Designing an antibody Fv against a Pseudomonas DUF7683 domain-containing protein

This site on a Pseudomonas DUF7683 domain-containing protein mixes aromatic rings with acids, lysines and stretches of loop. A binder must cover the greasy parts while finding new partners for any polar groups it takes out of water.

Target sequence: MSFLIMGFEKGKDELVYEHEINLSVQDLMPVMKWSEITDCIGADFPISSAQAEEISDLALVSFPAGLNLYLSSCE

Starting binder: VH: EVQLVESGAEVKKPGSSVKVSCKASGYTFTSSTIHWVRQAPGQGLEWMGGIDPFYDETYYAQKFQGRVTITADESTSTAYMELSSLRSEDTAVYYCARLISPIGQYLDVWGQGTTVTVSS VL: QSALTQPASVSGSLGQSVTISCTGTNSDIRAGYYGSWYQQHPGKAPNLMIYETNRASGVSNRFSGSKSGNTASLTISGLQAEDEADYYCSSYKYEMRVVFGGGTKLTVL

Backbone model:
Amino acid sequence: MSFLIMGFEKGKDELVYEHEINLSVQDLMPVMKWSEITDCIGADFPISSAQAEEISDLALVSFPAGLNLYLSSCE
Amino acid sequence: EVQLVESGAEVKKPGSSVKVSCKASGYTFTSSTIHWVRQAPGQGLEWMGGIDPFYDETYYAQKFQGRVTITADESTSTAYMELSSLRSEDTAVYYCARLISPIGQYLDVWGQGTTVTVSS
Amino acid sequence: QSALTQPASVSGSLGQSVTISCTGTNSDIRAGYYGSWYQQHPGKAPNLMIYETNRASGVSNRFSGSKSGNTASLTISGLQAEDEADYYCSSYKYEMRVVFGGGTKLTVL
Repeated sequence: MSFLIMGFEKGKDELVYEHEINLSVQDLMPVMKWSEITDCIGADFPISSAQAEEISDLALVSFPAGLNLYLSSCE
Repeated sequence: EVQLVESGAEVKKPGSSVKVSCKASGYTFTSSTIHWVRQAPGQGLEWMGGIDPFYDETYYAQKFQGRVTITADESTSTAYMELSSLRSEDTAVYYCARLISPIGQYLDVWGQGTTVTVSS
Repeated sequence: QSALTQPASVSGSLGQSVTISCTGTNSDIRAGYYGSWYQQHPGKAPNLMIYETNRASGVSNRFSGSKSGNTASLTISGLQAEDEADYYCSSYKYEMRVVFGGGTKLTVL
């Protein structure tokens, strides 16, 4: 299971950023408030600025400013 | 069992402010976000804003930006919504609701609603 | 401001089925994301009925949710008098935004 950060341009609903992050479900569970491993499946999760900052710190990846960010799973 | 209990009804004058409380129980307060939704008489549900108590992070609907303040006190497991510069069209029932995040992000528990009447 | 479009009213006779539609943009009802449905009786808080295609705890199996493209649907079979209520669809978006449809009044004839 790998995860992807997707960035959409505000006001346009246009995907302009994608970056795979090297974090496990276990790393993401407390950030995303998931209680079961299977909670990560089947949706794109909008993430807040604070969640994005924590994921950025954990993954050692900087995300572009000013985008609407989502966390998605990829296989 | 999870409950959200809101403060009692308010009658306010135009130009004043109102602060509604939402006491949470039966779950870990910081494990979910709390959202405020209002409903004017005969109208639909209108999202006002939300707070993540874990990050102390808030977002507001553009319509209410500058007039609404949402806060949380983890020590009392209570969220607050304050709406300032009240007008007659702010007369509504104000709900707090918990948004749970296992799948799909949905409001699973609602407060009983607080009626705020703004009259001159 | 709602970006989700629902019919203002629907009606059905006792024992029949009705379907309430909820149409949004890609950002409202994304692939793999069906939104949620709330029932509200007069003078009461809304109750969660459906999240994605799942029924909330205690909700009758007469209620089901589905999705096709940017349209989510709530189907109520075997209509009963107590089903007469307002129904709202909702989605969760960036910046913690919760978007509601305009609501649908169901009348049971």

Numbering is sequential along each chain, and heavy-chain and light-chain residues are always the binder's. All structures and effects on binding are computed predictions, plausible but unmeasured. Each design is made from and compared with the baseline, the best so far, initially the starting binder.

Q: Heavy-chain Tyr55 in CDR-H2 rests against the target's helical Ala50, Gln51 and Glu54, hydrogen-bonding to the last. Light-chain Glu95 in CDR-L3 salt-bridges target Lys10. Hypothetically, would swapping Tyr55 to Leu and Glu95 to Asp make binding worse or better?

A: Far worse, by prediction, with no reliable placement on the target. Leucine lacks the ring and hydroxyl, and aspartate has less reach, so either swap could be responsible.

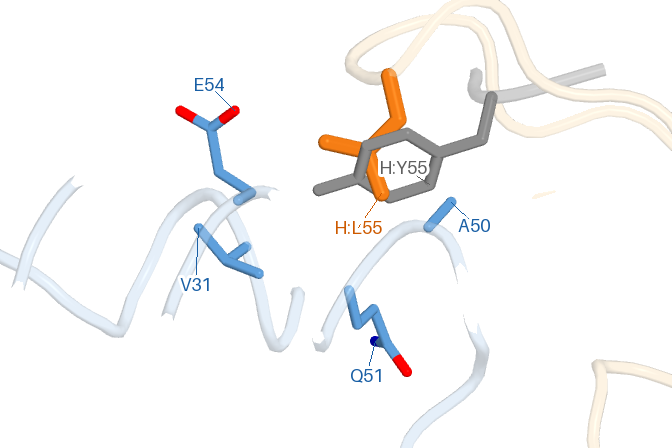
Heavy-chain Tyr55 to Leu, with the old side chain gray, the new one orange, and target Val31, Ala50, Gln51 and Glu54 blue. Here and below, any dashes link polar atoms that lie close in one sampled model; the description keeps to bonds found in a majority of the models.

Q: Heavy-chain Ile103 in CDR-H3 grazes target Asp39. Does Ile103 to Asn weaken predicted binding?

A: No, it strengthens it in the model, and this becomes the baseline. Asparagine also just grazes Asp39, while heavy-chain Gln105 gains contact with target Phe45. An amide plausibly suits an acidic neighbor better than a hydrocarbon does.

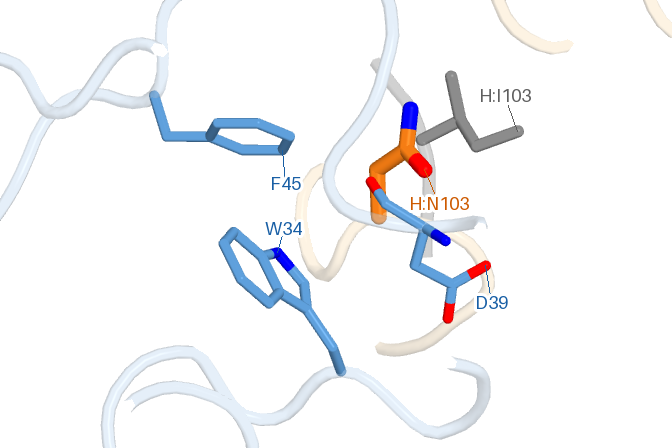
Heavy-chain Ile103 to Asn near target Trp34, Asp39 and Phe45.

Q: Heavy-chain Asn103 has only that faint contact with target Asp39. Is it correct to say that Asn103 to Gly outperforms the baseline?

A: Incorrect; predicted performance is on par, and asparagine stays. Glycine brushes Asp39 too, suggesting that the amide does little in this setting and that shedding isoleucine was what helped.

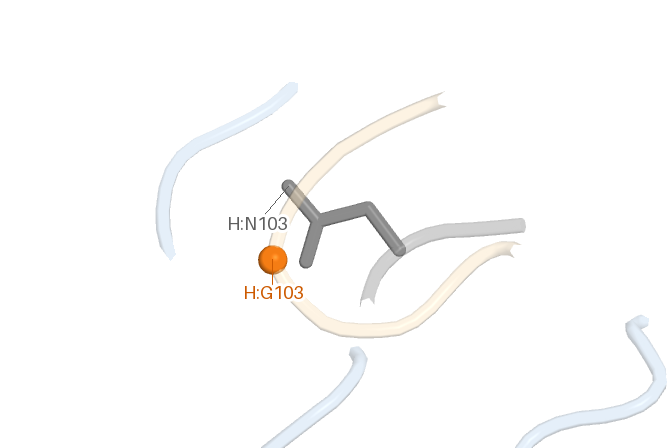
Heavy-chain Asn103 to Gly, with the old binder laid onto the new pose.

Q: Light-chain Ala31 in CDR-L1 lightly contacts target Asp44. Would Ala31 to Val make binding worse or better?

A: Worse, as modelled. Valine finds no consistent partner, and heavy-chain Gln105 leaves target Phe45. The branched side chain may fit this loop poorly.

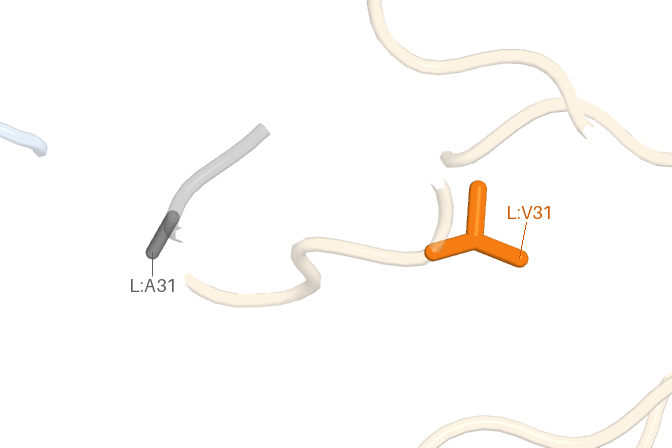
Light-chain Ala31 to Val, with the old binder superimposed on the new pose.

Q: Heavy-chain Pro102 in CDR-H3 lies against target Asp39. Does Pro102 to Glu weaken binding?

A: No, predicted binding is far stronger, and the swap is kept. Glutamate lies against Asp39 despite their like charges. Heavy-chain Ser101 gains a backbone hydrogen bond to target Trp34 and contact with target Phe45, which heavy-chain Gln105 loses. Heavy-chain Asn103 settles against Asp39. Removing proline's rigid ring may let the loop fit well enough to outweigh the repulsion.

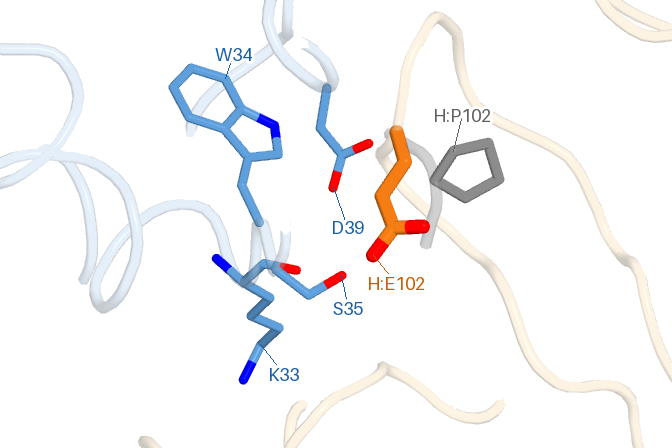
Heavy-chain Pro102 to Glu near target Lys33, Trp34, Ser35 and Asp39.

Q: Heavy-chain Tyr55 covers target Ala50, Gln51 and Glu54, and light-chain Tyr94 in CDR-L3 meets target Asn68. Is it correct that Tyr55 to Ile with Tyr94 to Trp outperforms the baseline?

A: Incorrect; it is predicted to underperform badly, and its docking is uncertain. Losing the ring at the helix or adding a bulkier one in CDR-L3 could each explain this.

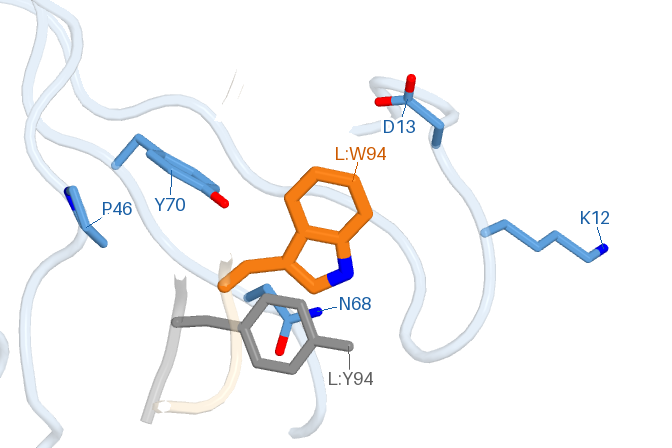
Light-chain Tyr94 to Trp near target Pro46, Asn68 and Tyr70.

Q: Light-chain Tyr33 in CDR-L1 leans on target Pro46 and Tyr70, which light-chain Lys93 in CDR-L3 only brushes. Would Tyr33 to Asn with Lys93 to Val make binding worse or better?

A: Better, by prediction, and both swaps join the baseline. Asn33 hydrogen-bonds to the backbone of target Asp44, while Val93 stays peripheral. Light-chain Arg30 and Glu52 gain contact with target Tyr70 and Ala43, respectively, and light-chain Tyr94 adds a backbone hydrogen bond to Tyr70. Heavy-chain Tyr59 loses its bonds to target Ser49, and heavy-chain Ser101 leaves target Phe45. The light chain may sit more snugly, though neither swap can be credited alone.

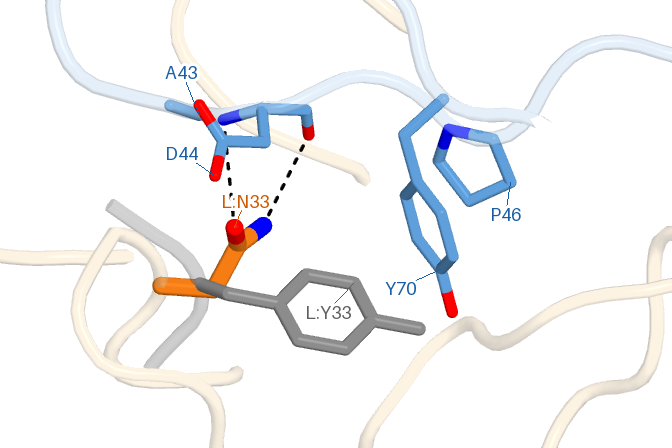
Light-chain Tyr33 to Asn near target Ala43, Asp44, Pro46 and Tyr70.

Q: Heavy-chain Glu102 still presses against the like-charged target Asp39. Does the reverse swap, Glu102 to Pro, weaken binding?

A: Yes, it is predicted to. Proline scarcely reaches Asp39, heavy-chain Ser101 loses its bond to target Trp34, and heavy-chain Asn103 loses its bond to target Thr38 and its packing against Asp39. Heavy-chain Gln105 regains target Phe45, but loop shape seems to matter more than this contact or the relief of repulsion.

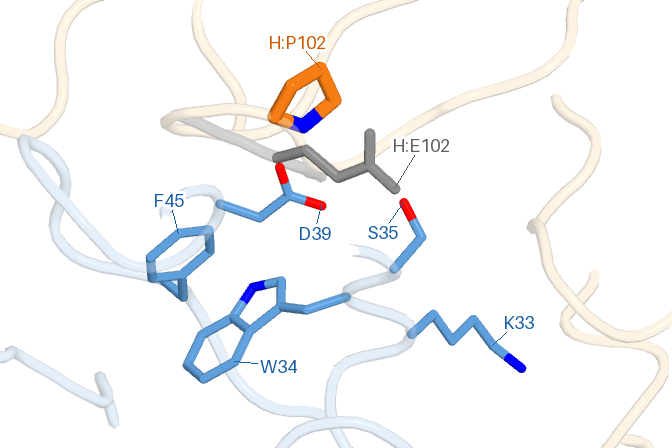
Heavy-chain Glu102 to Pro near target Trp34, Asp39 and Phe45.

Q: Light-chain Arg30 in CDR-L1 lies against target Phe8 and Tyr70 and salt-bridges target Asp44. Is it correct that Arg30 to Lys outperforms the baseline?

A: Incorrect; computed performance is on par, so arginine stays. Lysine forms a salt bridge with target Asp13 instead. Having another acid nearby may compensate for the lost contacts.

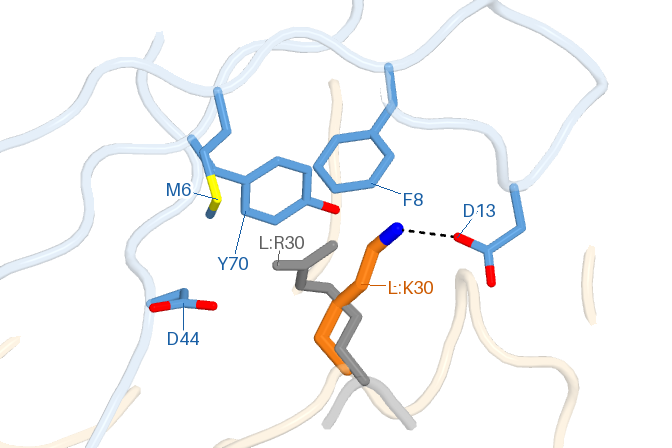
Light-chain Arg30 to Lys near target Phe8, Asp13, Asp44 and Tyr70.

Q: Light-chain Gly32 in CDR-L1 skims target Gly42, Ala43 and Asp44. Hypothetically, would Gly32 to His make binding worse or better?

A: Neither, in the prediction, and glycine remains. Histidine nestles against Asp44 and hydrogen-bonds to it, while light-chain Asn33 gains contact with target Ala43. The new bond may only repay the cost of stripping water from its partners.

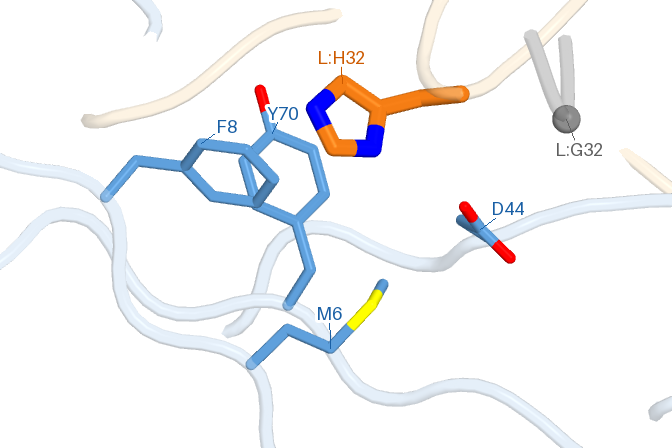
Light-chain Gly32 to His near target Met6, Phe8, Asp44 and Tyr70.

Q: Heavy-chain Asn103 now hydrogen-bonds to the backbone of target Thr38 and Ile41, and rests on target Asp39, sharing a backbone-to-backbone bond with it. Does Asn103 to Gly weaken binding in this baseline?

A: Yes, the model says it does. Of these contacts only the backbone-to-backbone bond survives, although heavy-chain Ser101 and Glu102 pick up target Phe45 and Trp34, respectively. This once neutral swap probably hurts because the amide now has bonds to lose.

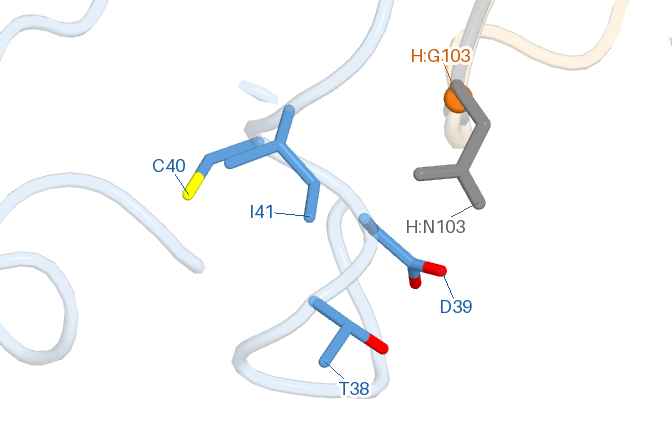
Heavy-chain Asn103 to Gly near target Thr38, Asp39, Cys40 and Ile41.

Q: Heavy-chain Tyr55 contacts target Ala50, Gln51 and Glu54, while light-chain Arg30 engages target Phe8, Asp44 and Tyr70. Is it correct that Tyr55 to Met with Arg30 to Ser outperforms the baseline?

A: Incorrect; it falls far short in the prediction, which yields no trustworthy complex. Methionine cannot replace the hydroxyl, nor serine the charge, and either loss may contribute.

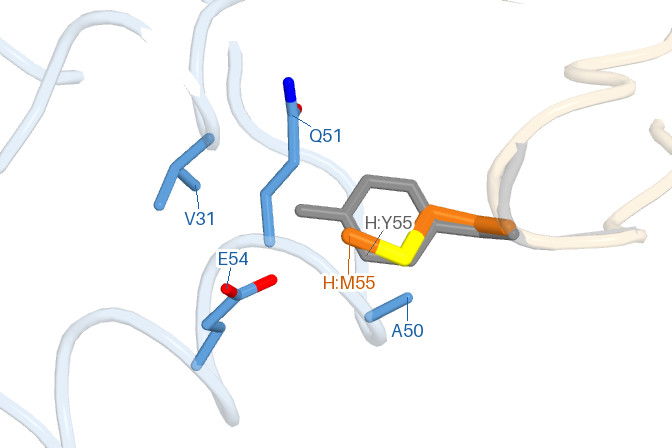
Heavy-chain Tyr55 to Met, laid onto the earlier pose near target Val31, Ala50, Gln51 and Glu54.

Q: Light-chain Tyr92 in CDR-L3 sits against target Pro46. Would Tyr92 to Leu make binding worse or better?

A: Neither, as computed, so tyrosine stays. Leucine keeps the contact, heavy-chain Ser101 and Gln105 reach target Phe45 and Pro46, respectively, and light-chain Asn26 gains a backbone hydrogen bond to target Asp13. Nonpolar bulk appears sufficient here, aromatic or not.

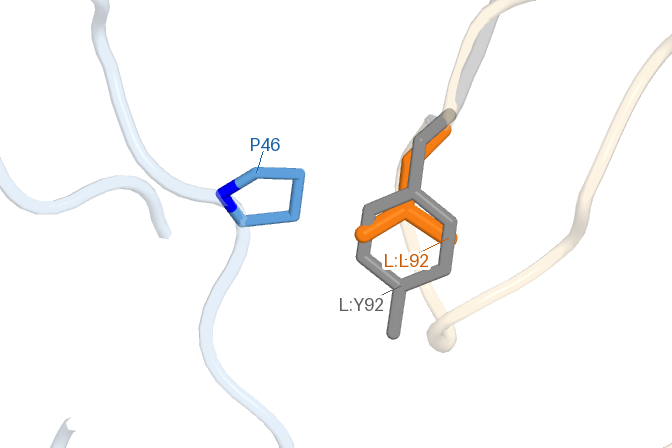
Light-chain Tyr92 to Leu beside target Pro46.

Q: Heavy-chain Tyr55 lies along the target helix and bonds to its Glu54, while heavy-chain Gly104 in CDR-H3 skims target Ala43 and Phe45. Does Tyr55 to Thr with Gly104 to Ile weaken binding?

A: Yes, severely in the model, leaving no dependable binding arrangement. Threonine may be too short to cover the helix, and isoleucine may crowd the loop; their effects cannot be separated.

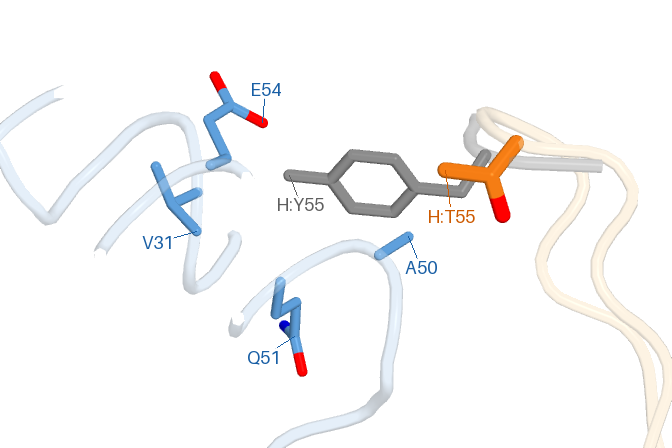
Heavy-chain Tyr55 to Thr, laid onto the earlier pose near target Val31, Ala50, Gln51 and Glu54.

Q: Heavy-chain Gln105 in CDR-H3 hydrogen-bonds to the backbone of target Asp44. Is it correct that Gln105 to Gly outperforms the baseline?

A: Incorrect; it is predicted to underperform. Glycine makes no lasting contact, and heavy-chain Asn103 loses its bonds to target Thr38 and Ile41 and its packing against target Asp39. Heavy-chain Ser101 gains a bond to the backbone of target Met32. A side chain at 105 may brace the whole loop.

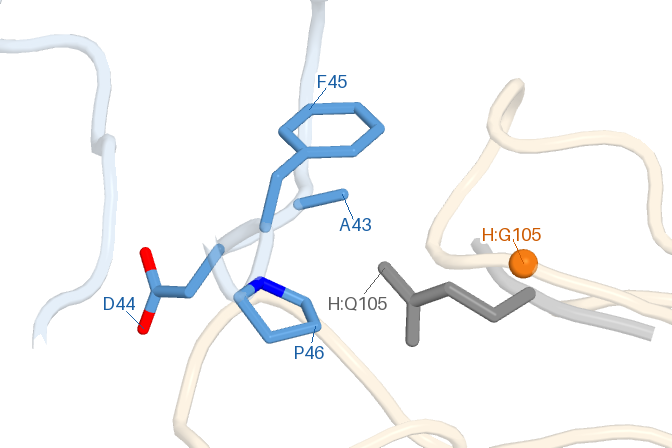
Heavy-chain Gln105 to Gly near target Ala43, Asp44, Phe45 and Pro46.

Q: Starting from that same bond to target Asp44, would heavy-chain Gln105 to Leu make binding worse or better?

A: Neither, by prediction, and glutamine stays. Leucine settles onto target Phe45 and Pro46, while light-chain Tyr92 leaves Pro46 and light-chain Met96 leaves target Ile47. Hydrophobic contact apparently substitutes for the hydrogen bond, whereas glycine offers neither.

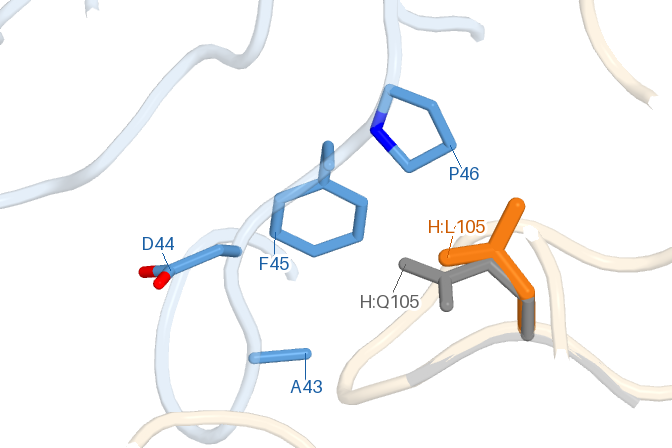
Heavy-chain Gln105 to Leu near target Ala43, Asp44, Phe45 and Pro46.

Q: Heavy-chain Asn103 bonds to the backbone of target Thr38, Asp39 and Ile41, and light-chain Asn26 in CDR-L1 grazes target Asp13. Does Asn103 to Phe with Asn26 to Tyr weaken binding?

A: Yes, the predicted loss is large. Phe103 leans on Ile41 but keeps only the bond to Asp39. Tyr26 meets target Phe8 and Asp13, with a backbone hydrogen bond to the latter. Heavy-chain Gln105 gains target Phe45, and light-chain Glu52 loses target Ala43. The missing amide bonds are a likely cause, though the light-chain swap may share the blame.

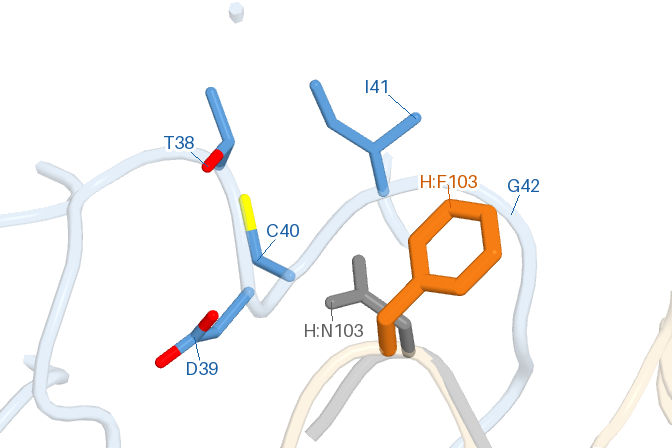
Heavy-chain Asn103 to Phe near target Thr38, Asp39 and Ile41.

Q: Heavy-chain Glu57 in CDR-H2 hydrogen-bonds to target Ser48 and the backbone of target Ala50, on which it rests. Heavy-chain Glu102 adjoins target Asp39. Is it correct that Glu57 to Asp with Glu102 to Pro outperforms the baseline?

A: Incorrect; modelled binding is far worse. Both new residues hardly reach those partners. Heavy-chain Ser101 and Gln105 lose their bonds to target Trp34 and Asp44, and light-chain Ala31 replaces light-chain Arg30 against target Tyr70. Proline alone costs less, suggesting that aspartate's shorter reach adds to the damage.

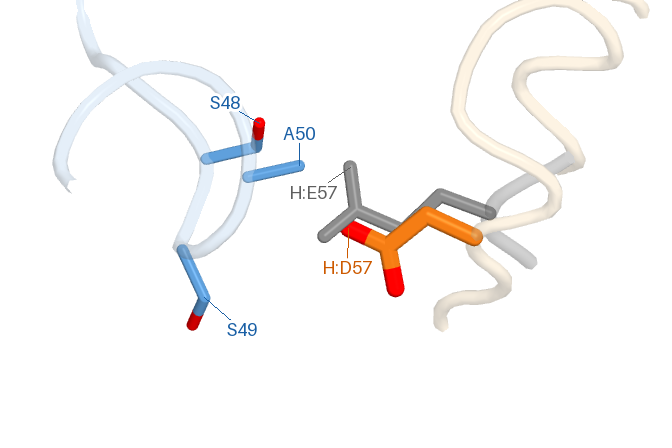
Heavy-chain Glu57 to Asp near target Ser48, Ser49 and Ala50.

The best design overall, predicted to bind far better than the start and with a confidently modelled interface, carries heavy-chain Pro102 to Glu and Ile103 to Asn, plus light-chain Tyr33 to Asn and Lys93 to Val.

Final binder: VH: EVQLVESGAEVKKPGSSVKVSCKASGYTFTSSTIHWVRQAPGQGLEWMGGIDPFYDETYYAQKFQGRVTITADESTSTAYMELSSLRSEDTAVYYCARLISENGQYLDVWGQGTTVTVSS VL: QSALTQPASVSGSLGQSVTISCTGTNSDIRAGNYGSWYQQHPGKAPNLMIYETNRASGVSNRFSGSKSGNTASLTISGLQAEDEADYYCSSYVYEMRVVFGGGTKLTVL

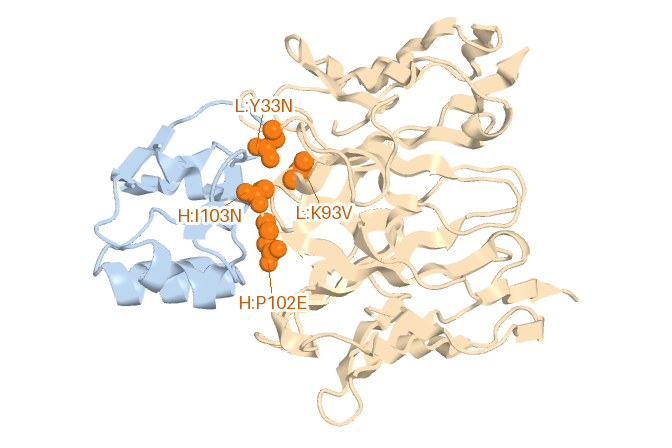
The final complex, with the target pale blue, the binder pale orange, and side chains that differ from the start as orange spheres.

The predictions favor a binder that hydrogen-bonds to this target's backbone. In heavy-chain CDR-H3, that means glutamate over proline at 102, probably for loop shape, asparagine at 103, and a substantial side chain at 105, where glutamine or leucine serves. Glycine at 103 or 105 is disfavored once the loop is engaged.

In heavy-chain CDR-H2, they favor the reach of Glu57 and keeping Tyr55 against the target helix. Every design lacking that tyrosine fares far worse in the model, though each has a second swap. The salt bridges from heavy-chain Asp52 to target Lys33 and light-chain Glu95 to target Lys10 persist, but neither is tested alone.

In the light chain, the predictions favor Asn33 together with Val93, and alanine over valine at 31. They accept arginine or lysine at 30 near the target's acids, and tyrosine or leucine at 92 over target Pro46. Extra contacts alone, as with histidine at 32, do not ensure stronger predicted binding.